Mutating a nanobody against a Rhodococcus DUF5640 domain-containing protein

Target, the DUF5640 domain-containing protein: MNKTTTLLAGLTVAGSALLTGCSSAPEITGMWDSTGPSSTVYFYDDGSCEGMMSVDIGGPMYCTLSDDEADGYYTMKVRQSENTATYLVQPDGDDHLGVYNSSGTLVFELDRI

Starting nanobody (numbered sequentially, not by an antibody scheme): QVQLQESGGGSVQAGGSLRLSCVASGSDIRFPIMDWYRQAPGKQRELVAGITRGGRTFYGDFVKGRFTISRDNAKNTVYLQMDSLKPEDTAVYYCAAFEVSGSLDEDEYWGHGTQVTVSS

The two are predicted to dock like this:
């Protein structure tokens, strides 16, 4: 039962969708517990971030979340020097993010601290 | 087929300004995120600036308010205004655009680069 982080985070969104016709990107700034390679992920107001790359080649890291969703996901681009990664991000409320690779496989779950 | 083409590079003295442009041609894609990168000889490529389709901007640490990214979504064009240029800004500058879509073979696109040379 060590895979509890995989899916449950996304179960409760349905109740809110009835009231609002517009969606906007989640506010991600802050500190998050992560199931990824780093136990903690930070997103800073200036677009810098920490903990979002499985291979840390050194130097500043930058994370950008798209403004709008496409096909139920926001796009996040992560950059560290010449290394880049693209993720699909599915929010579940204000405090949980499912992070998927471009093939649709869940790679991180983030829970706001 | 999507192609990105940079223009506006050149030589300038320190303290001068240049404006780079990058046009995406053959595109019917939104490009939710577009970036400028640079690479100097013997160094790794690094992020200069990025912009979302809605106009949110972010910059690499070395920029320190000297550069401004903008975009014109109707023209599929992203710009980089570079002011107060320093010799350390000498590099090839690349435009990049990102989109994850089931209808495309790739999720990132890169231009060929434009040379910027800043002499002291």

All structures here are computed, and every outcome is a prediction based on the modelled interface, not a measurement.

1. The first mutant is I33L+D107V, with the starting nanobody as the template. Ile33 in CDR1 packs against target Thr64 and Thr75, while Asp107 in CDR3 only grazes target Thr86 and Ser102. The pair is predicted to be severely damaging. No reliable binding pose emerges, so there are no new contacts to inspect. One mutation reshapes a packed side chain and the other removes a charge, and this result cannot separate them.

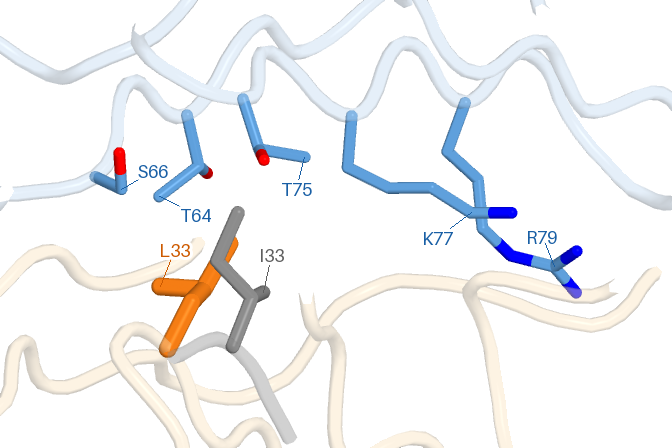
I33L beside target Thr64, Thr75 and Lys77, with the old side chain in gray, the new one in orange and target residues in blue. Each close-up shows one of several predicted models, with close polar atoms joined by dashes; the description keeps to bonds found in a majority of the models.

2. Next is G54T+F58N, both in CDR2. The backbone of Gly54 hydrogen-bonds to target Asp67, and Phe58 lies against target Thr64 and Arg79. This mutant is a far poorer predicted binder than the template, and its placement on the target is uncertain. A β-branched threonine may not suit the backbone shape that glycine allows, and the short asparagine may leave the ring's space unfilled. Either could be responsible.

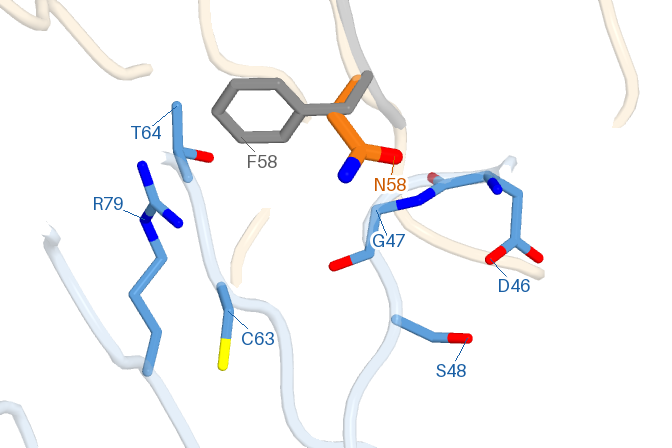
F58N overlaid on the template pose, near target Gly47, Thr64 and Arg79.

3. T52R+R53H alters neighbouring CDR2 residues. Thr52 both hydrogen-bonds to and packs against target Asp67, which Arg53 just brushes. The result is a large predicted loss, with no convincing complex. An arginine near an aspartate looks attractive on paper, but it may be too long for a spot where threonine already reaches its partner. Replacing Arg53 could also contribute.

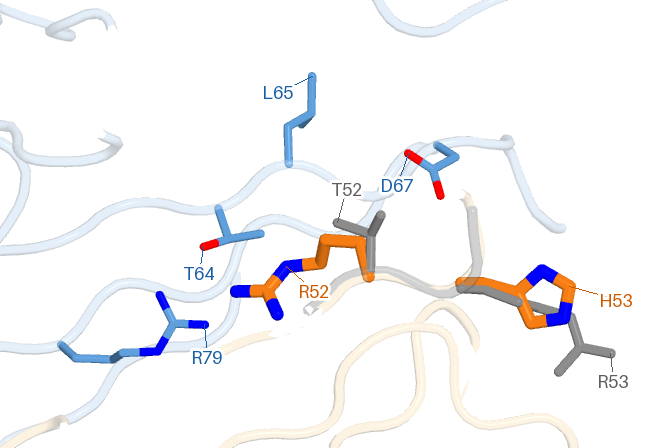
T52R+R53H overlaid on the template pose, with target Thr64, Leu65 and Asp67.

4. L104G removes a CDR3 side chain that has no consistent contact with the target. The mutant underperforms badly in silico and cannot be placed with confidence. The template's contacts do not explain this. Possibly the leucine helps shape CDR3, or glycine makes the loop too flexible.

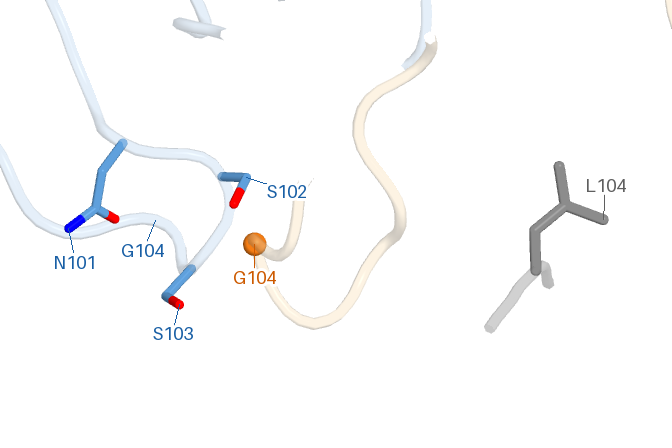
L104G overlaid on the template pose, next to target Asn101, Ser102, Ser103 and Gly104.

5. I33L now appears alone, changing the CDR1 residue that rests on target Thr64 and Thr75. It is predicted to be damaging, though less so than I33L+D107V, which suggests that D107V added to that loss. Leu33 keeps target Thr64 but trades Thr75 for Lys77. Binder Val100 moves from target Leu88 to Thr75, binder Leu104 picks up target Ser102, and binder Arg45 loses its backbone-to-backbone hydrogen bond with target Glu82. Leucine and isoleucine are the same size, so the different branching probably shifts how the nanobody sits on the target's strands.

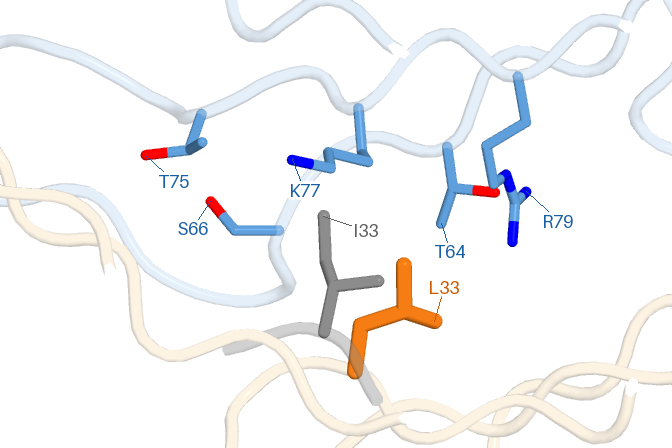
I33L with target Thr64, Thr75, Lys77 and Arg79.

6. I33V+G54Q shortens the isoleucine that packs on target Thr64 and Thr75, and adds a side chain to the glycine whose backbone binds target Asp67. A steep predicted loss follows, and the model finds no dependable pose. Valine keeps the β-branch but may leave a gap, while glutamine may crowd the CDR2 turn. Neither mutation can be blamed individually.

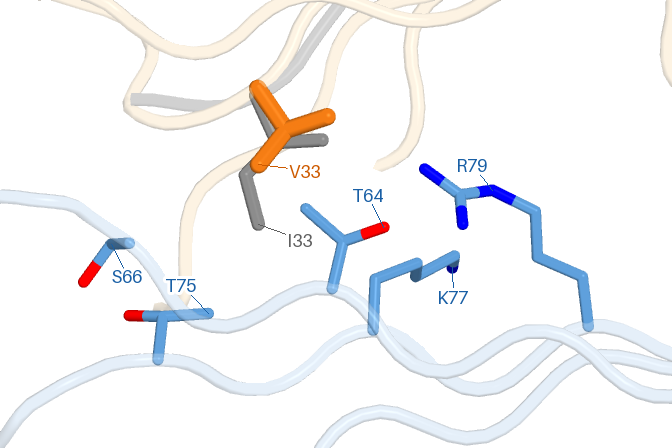
I33V near target Thr64, Thr75 and Lys77.

7. G54S is a small, single change at the glycine that hydrogen-bonds to target Asp67. It is predicted to be highly damaging, leaving no well-defined complex. Serine still has a backbone NH to donate, so the likely problem is geometry: the turn may need angles that favor glycine, or lack room for a side chain. That could also account for the losses with G54T and G54Q, whatever their partner mutations did.

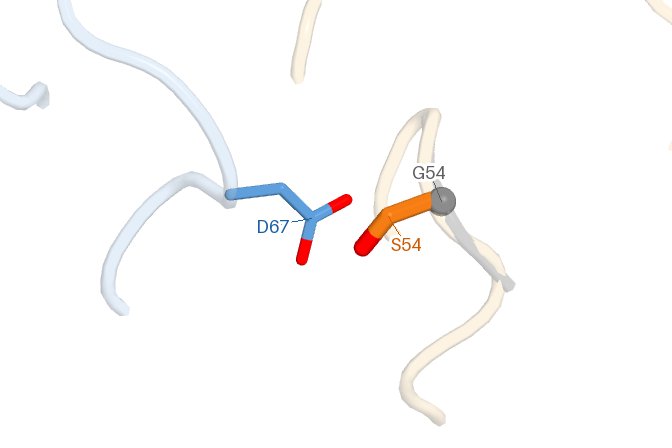
G54S overlaid on the template pose, beside target Asp67.

8. In I33V+G54R, the residues replaced are again Ile33, over target Thr64 and Thr75, and Gly54, at target Asp67. The mutant falls far below the template in silico, without a trustworthy pose. A positive charge near the aspartate does not appear to make up for losing glycine. The effect of Val33 remains unknown, since it never appears without a Gly54 mutation.

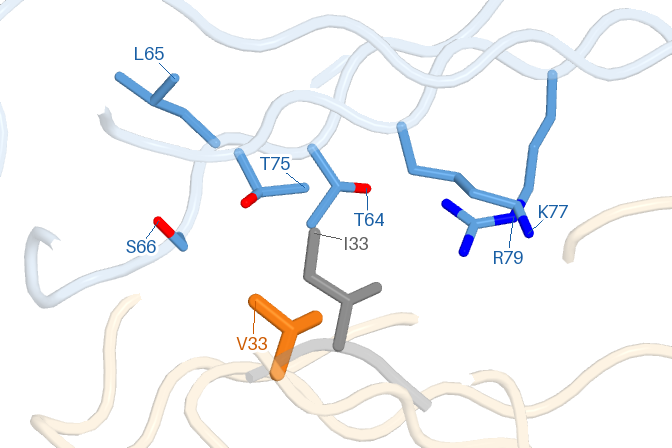
I33V among target Thr64, Leu65, Thr75 and Lys77.

9. S103F puts an aromatic ring in CDR3, where the binder's Ser103 makes no lasting contact with the target. This is a much poorer predicted binder, and no binding mode is settled on. There is no lost contact to point to. The bulky ring may change the loop's preferred shape, but that is a guess.

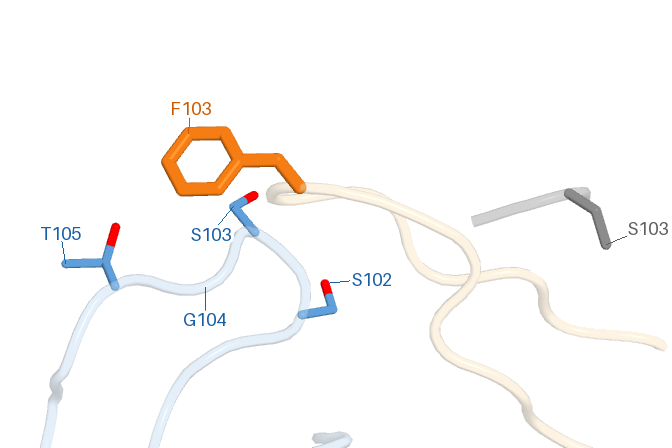
S103F overlaid on the template pose, near target Ser102, Ser103, Gly104 and Thr105.

10. R56H+Y59R returns to CDR2. Arg56 forms a salt bridge with target Asp67 and a hydrogen bond to the backbone of target Leu65, whereas Tyr59 is only in marginal contact with target Tyr62. The predicted loss is large, and the pose becomes unreliable. Histidine is shorter than arginine and mostly neutral, so it probably cannot maintain those interactions, although Y59R may share the blame.

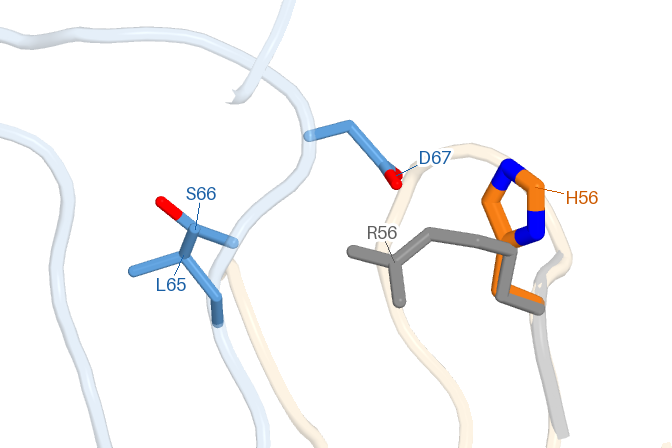
R56H overlaid on the template pose, with target Leu65, Ser66 and Asp67.

11. R56K+Y59R replaces the same residues, the arginine that links target Leu65 and Asp67 and the tyrosine at the edge of target Tyr62. It clearly underperforms the template in silico, though not as badly as the histidine version. Lys56 only skims Asp67, with neither the salt bridge nor the bond to Leu65, and Arg59 finds no regular partner. Because both mutants carry Y59R, lysine seems less harmful than histidine at 56. Charge may help, but bridging a carboxylate and a backbone carbonyl probably takes arginine's broad guanidinium group.

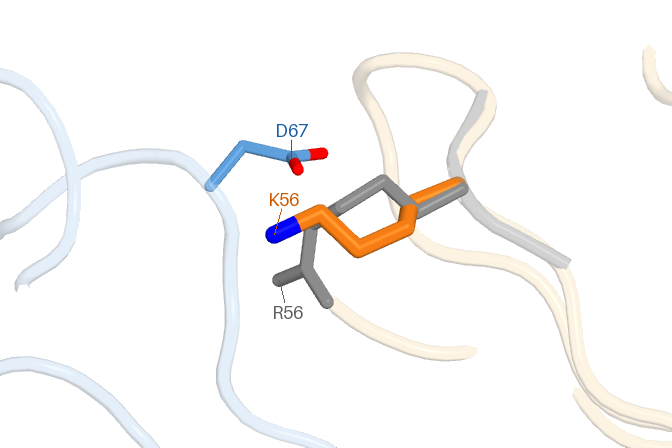
R56K beside target Asp67, with the template overlaid on the mutant's pose.

12. G54A+R56P changes both the glycine that binds target Asp67 and the arginine that holds target Asp67 and Leu65. Together they are predicted to be very damaging, and no credible pose results. Proline has no charge or hydrogen-bond donor and restricts the backbone, while alanine likely meets the same difficulty as serine at 54. Their separate contributions are unresolved.

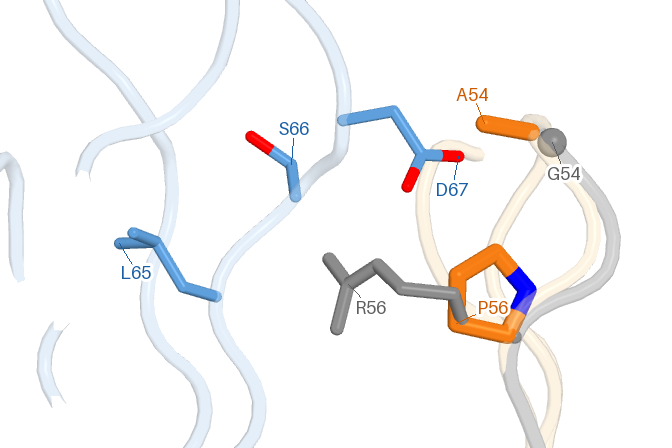
G54A+R56P overlaid on the template pose, near target Leu65, Ser66 and Asp67.

13. T52H tests position 52 alone, where threonine packs on and hydrogen-bonds to target Asp67. The mutant is a far weaker predicted binder, with no clear placement on the target. Histidine can donate a hydrogen bond, but its ring is bulkier and presents the donor elsewhere. Taken with the T52R mutant, this suggests a tight site suited to a small hydroxyl side chain.

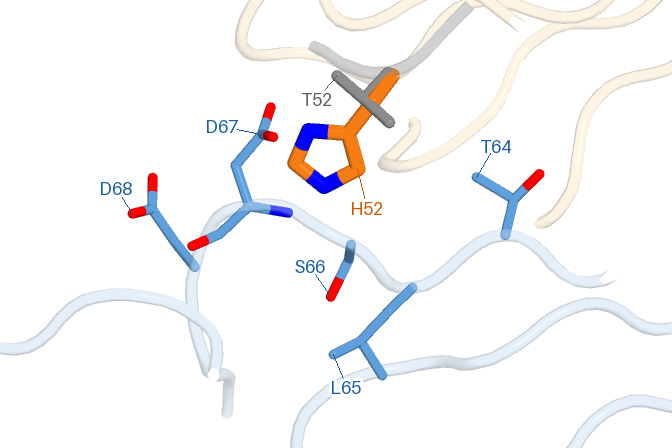
T52H overlaid on the template pose, with target Leu65, Ser66, Asp67 and Asp68.

14. F58Q+S103F replaces CDR2's Phe58, which packs on target Thr64 and Arg79, and CDR3's Ser103, which has no regular target partner. The combination is predicted to be advantageous and becomes the new template. Gln58 hydrogen-bonds to target Thr64 and Arg79 and to the backbone of target Gly47 and Cys63, while packing on target Gly47 and Tyr62. Phe103 only grazes target Ser102. Elsewhere, binder Gln44 gains a hydrogen bond to target Glu82, and binder Val100 leaves target Leu88. This polar patch plausibly suits an amide, which can both donate and accept, and glutamine reaches farther than the asparagine tried earlier. Since S103F alone was damaging, Gln58 is the likelier source of the gain, but it is never tested alone and the mutations may depend on each other.

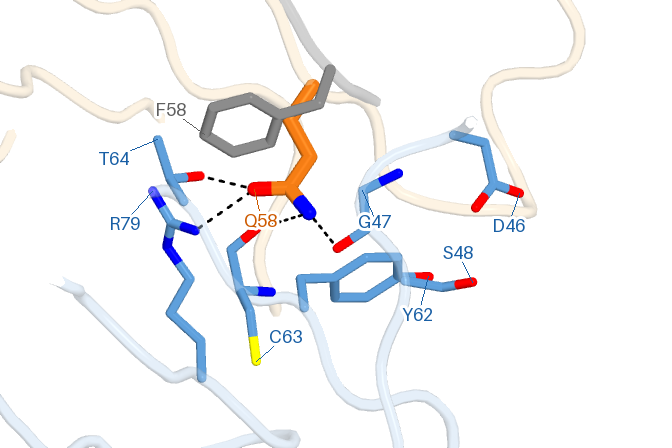
F58Q with target Gly47, Tyr62, Cys63, Thr64 and Arg79.

15. Q58R+E99R is built on the F58Q+S103F template. Gln58 hydrogen-bonds to target Gly47, Cys63, Thr64 and Arg79, and Glu99 in CDR3 has no persistent target contact. The outcome is a heavy predicted loss with no confidently modelled complex. Arg58 would bring a positive charge close to target Arg79 and could not accept hydrogen bonds as glutamine does. The charge reversal at 99 might also disturb CDR3, so the cause is not isolated.

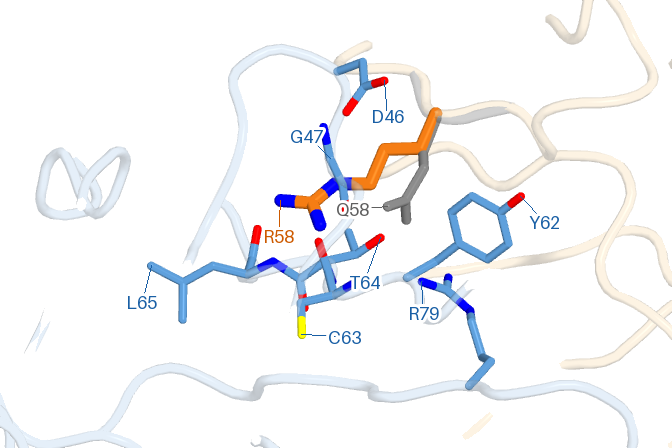
Q58R overlaid on the template pose, near target Gly47, Tyr62, Thr64 and Arg79.

16. F98L, also made on the F58Q+S103F template, shrinks the CDR3 residue that packs against target Lys77. It outperforms the template in silico and is kept. Leu98 itself makes only light contact with target Thr75 and Thr86, and the new interactions form around it. Target Lys77 now makes a salt bridge with binder Asp35 and a hydrogen bond with binder Tyr37, and packs against binder Ile33. Removing the ring probably lets the lysine reach polar partners that suit its charged tip.

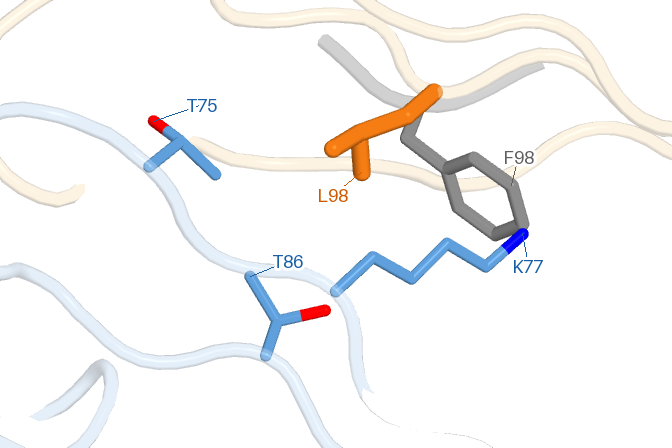
F98L with target Thr75, Lys77 and Thr86.

The best design overall is F58Q+F98L+S103F, a far better predicted binder than the starting nanobody, though confidence in its modelled interface is only moderate.

Final sequence: QVQLQESGGGSVQAGGSLRLSCVASGSDIRFPIMDWYRQAPGKQRELVAGITRGGRTQYGDFVKGRFTISRDNAKNTVYLQMDSLKPEDTAVYYCAALEVSGFLDEDEYWGHGTQVTVSS

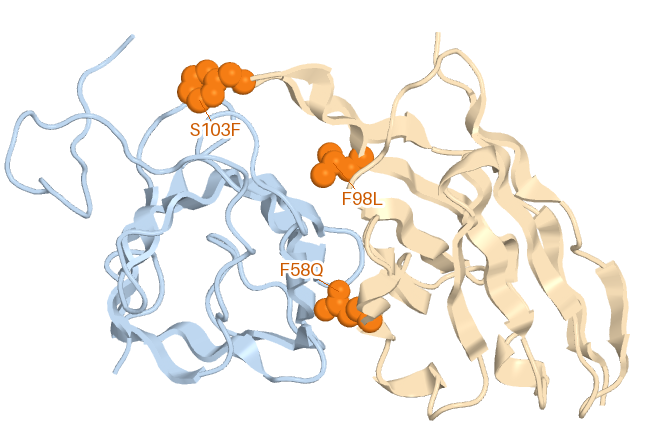
The final complex, with the target in pale blue, the nanobody in pale orange and the mutated side chains as orange spheres.

The predictions favor a binder that matches this target's exposed charges with well-placed polar groups. Target Asp67 is held by CDR2, which appears to need a small hydroxyl at 52, glycine at 54 and arginine at 56. In the final model, binder Arg53 also pairs with target Asp68. On the target's strands, Lys77 and Arg79 are met by binder Asp35 and Tyr37, with binder Glu108 also pairing with Lys77. A leucine at binder position 98 seems to leave room for this, and isoleucine is preferred to leucine at 33, against target Thr64.

Glutamine is the favored residue at binder position 58, at least alongside Phe103. It still packs on target Gly47 and Tyr62 in the final model, but its hydrogen bonds do not recur there and should be treated as tentative. Phe103 ends up on target Tyr73, and binder Leu104 on target Ser103 and Gly104. The nanobody framework contributes too, with Gln44 and Arg45 at target Ser81 and Glu82, and Leu47 on target Tyr62 and Arg79.

In the binder, the predictions argue against any side chain at 54, bulk at 52, substitutes for Arg56, glycine at 104 and probably a positive charge at 58. They also caution against assuming that a CDR3 residue is free to change just because it makes no steady contact with the target.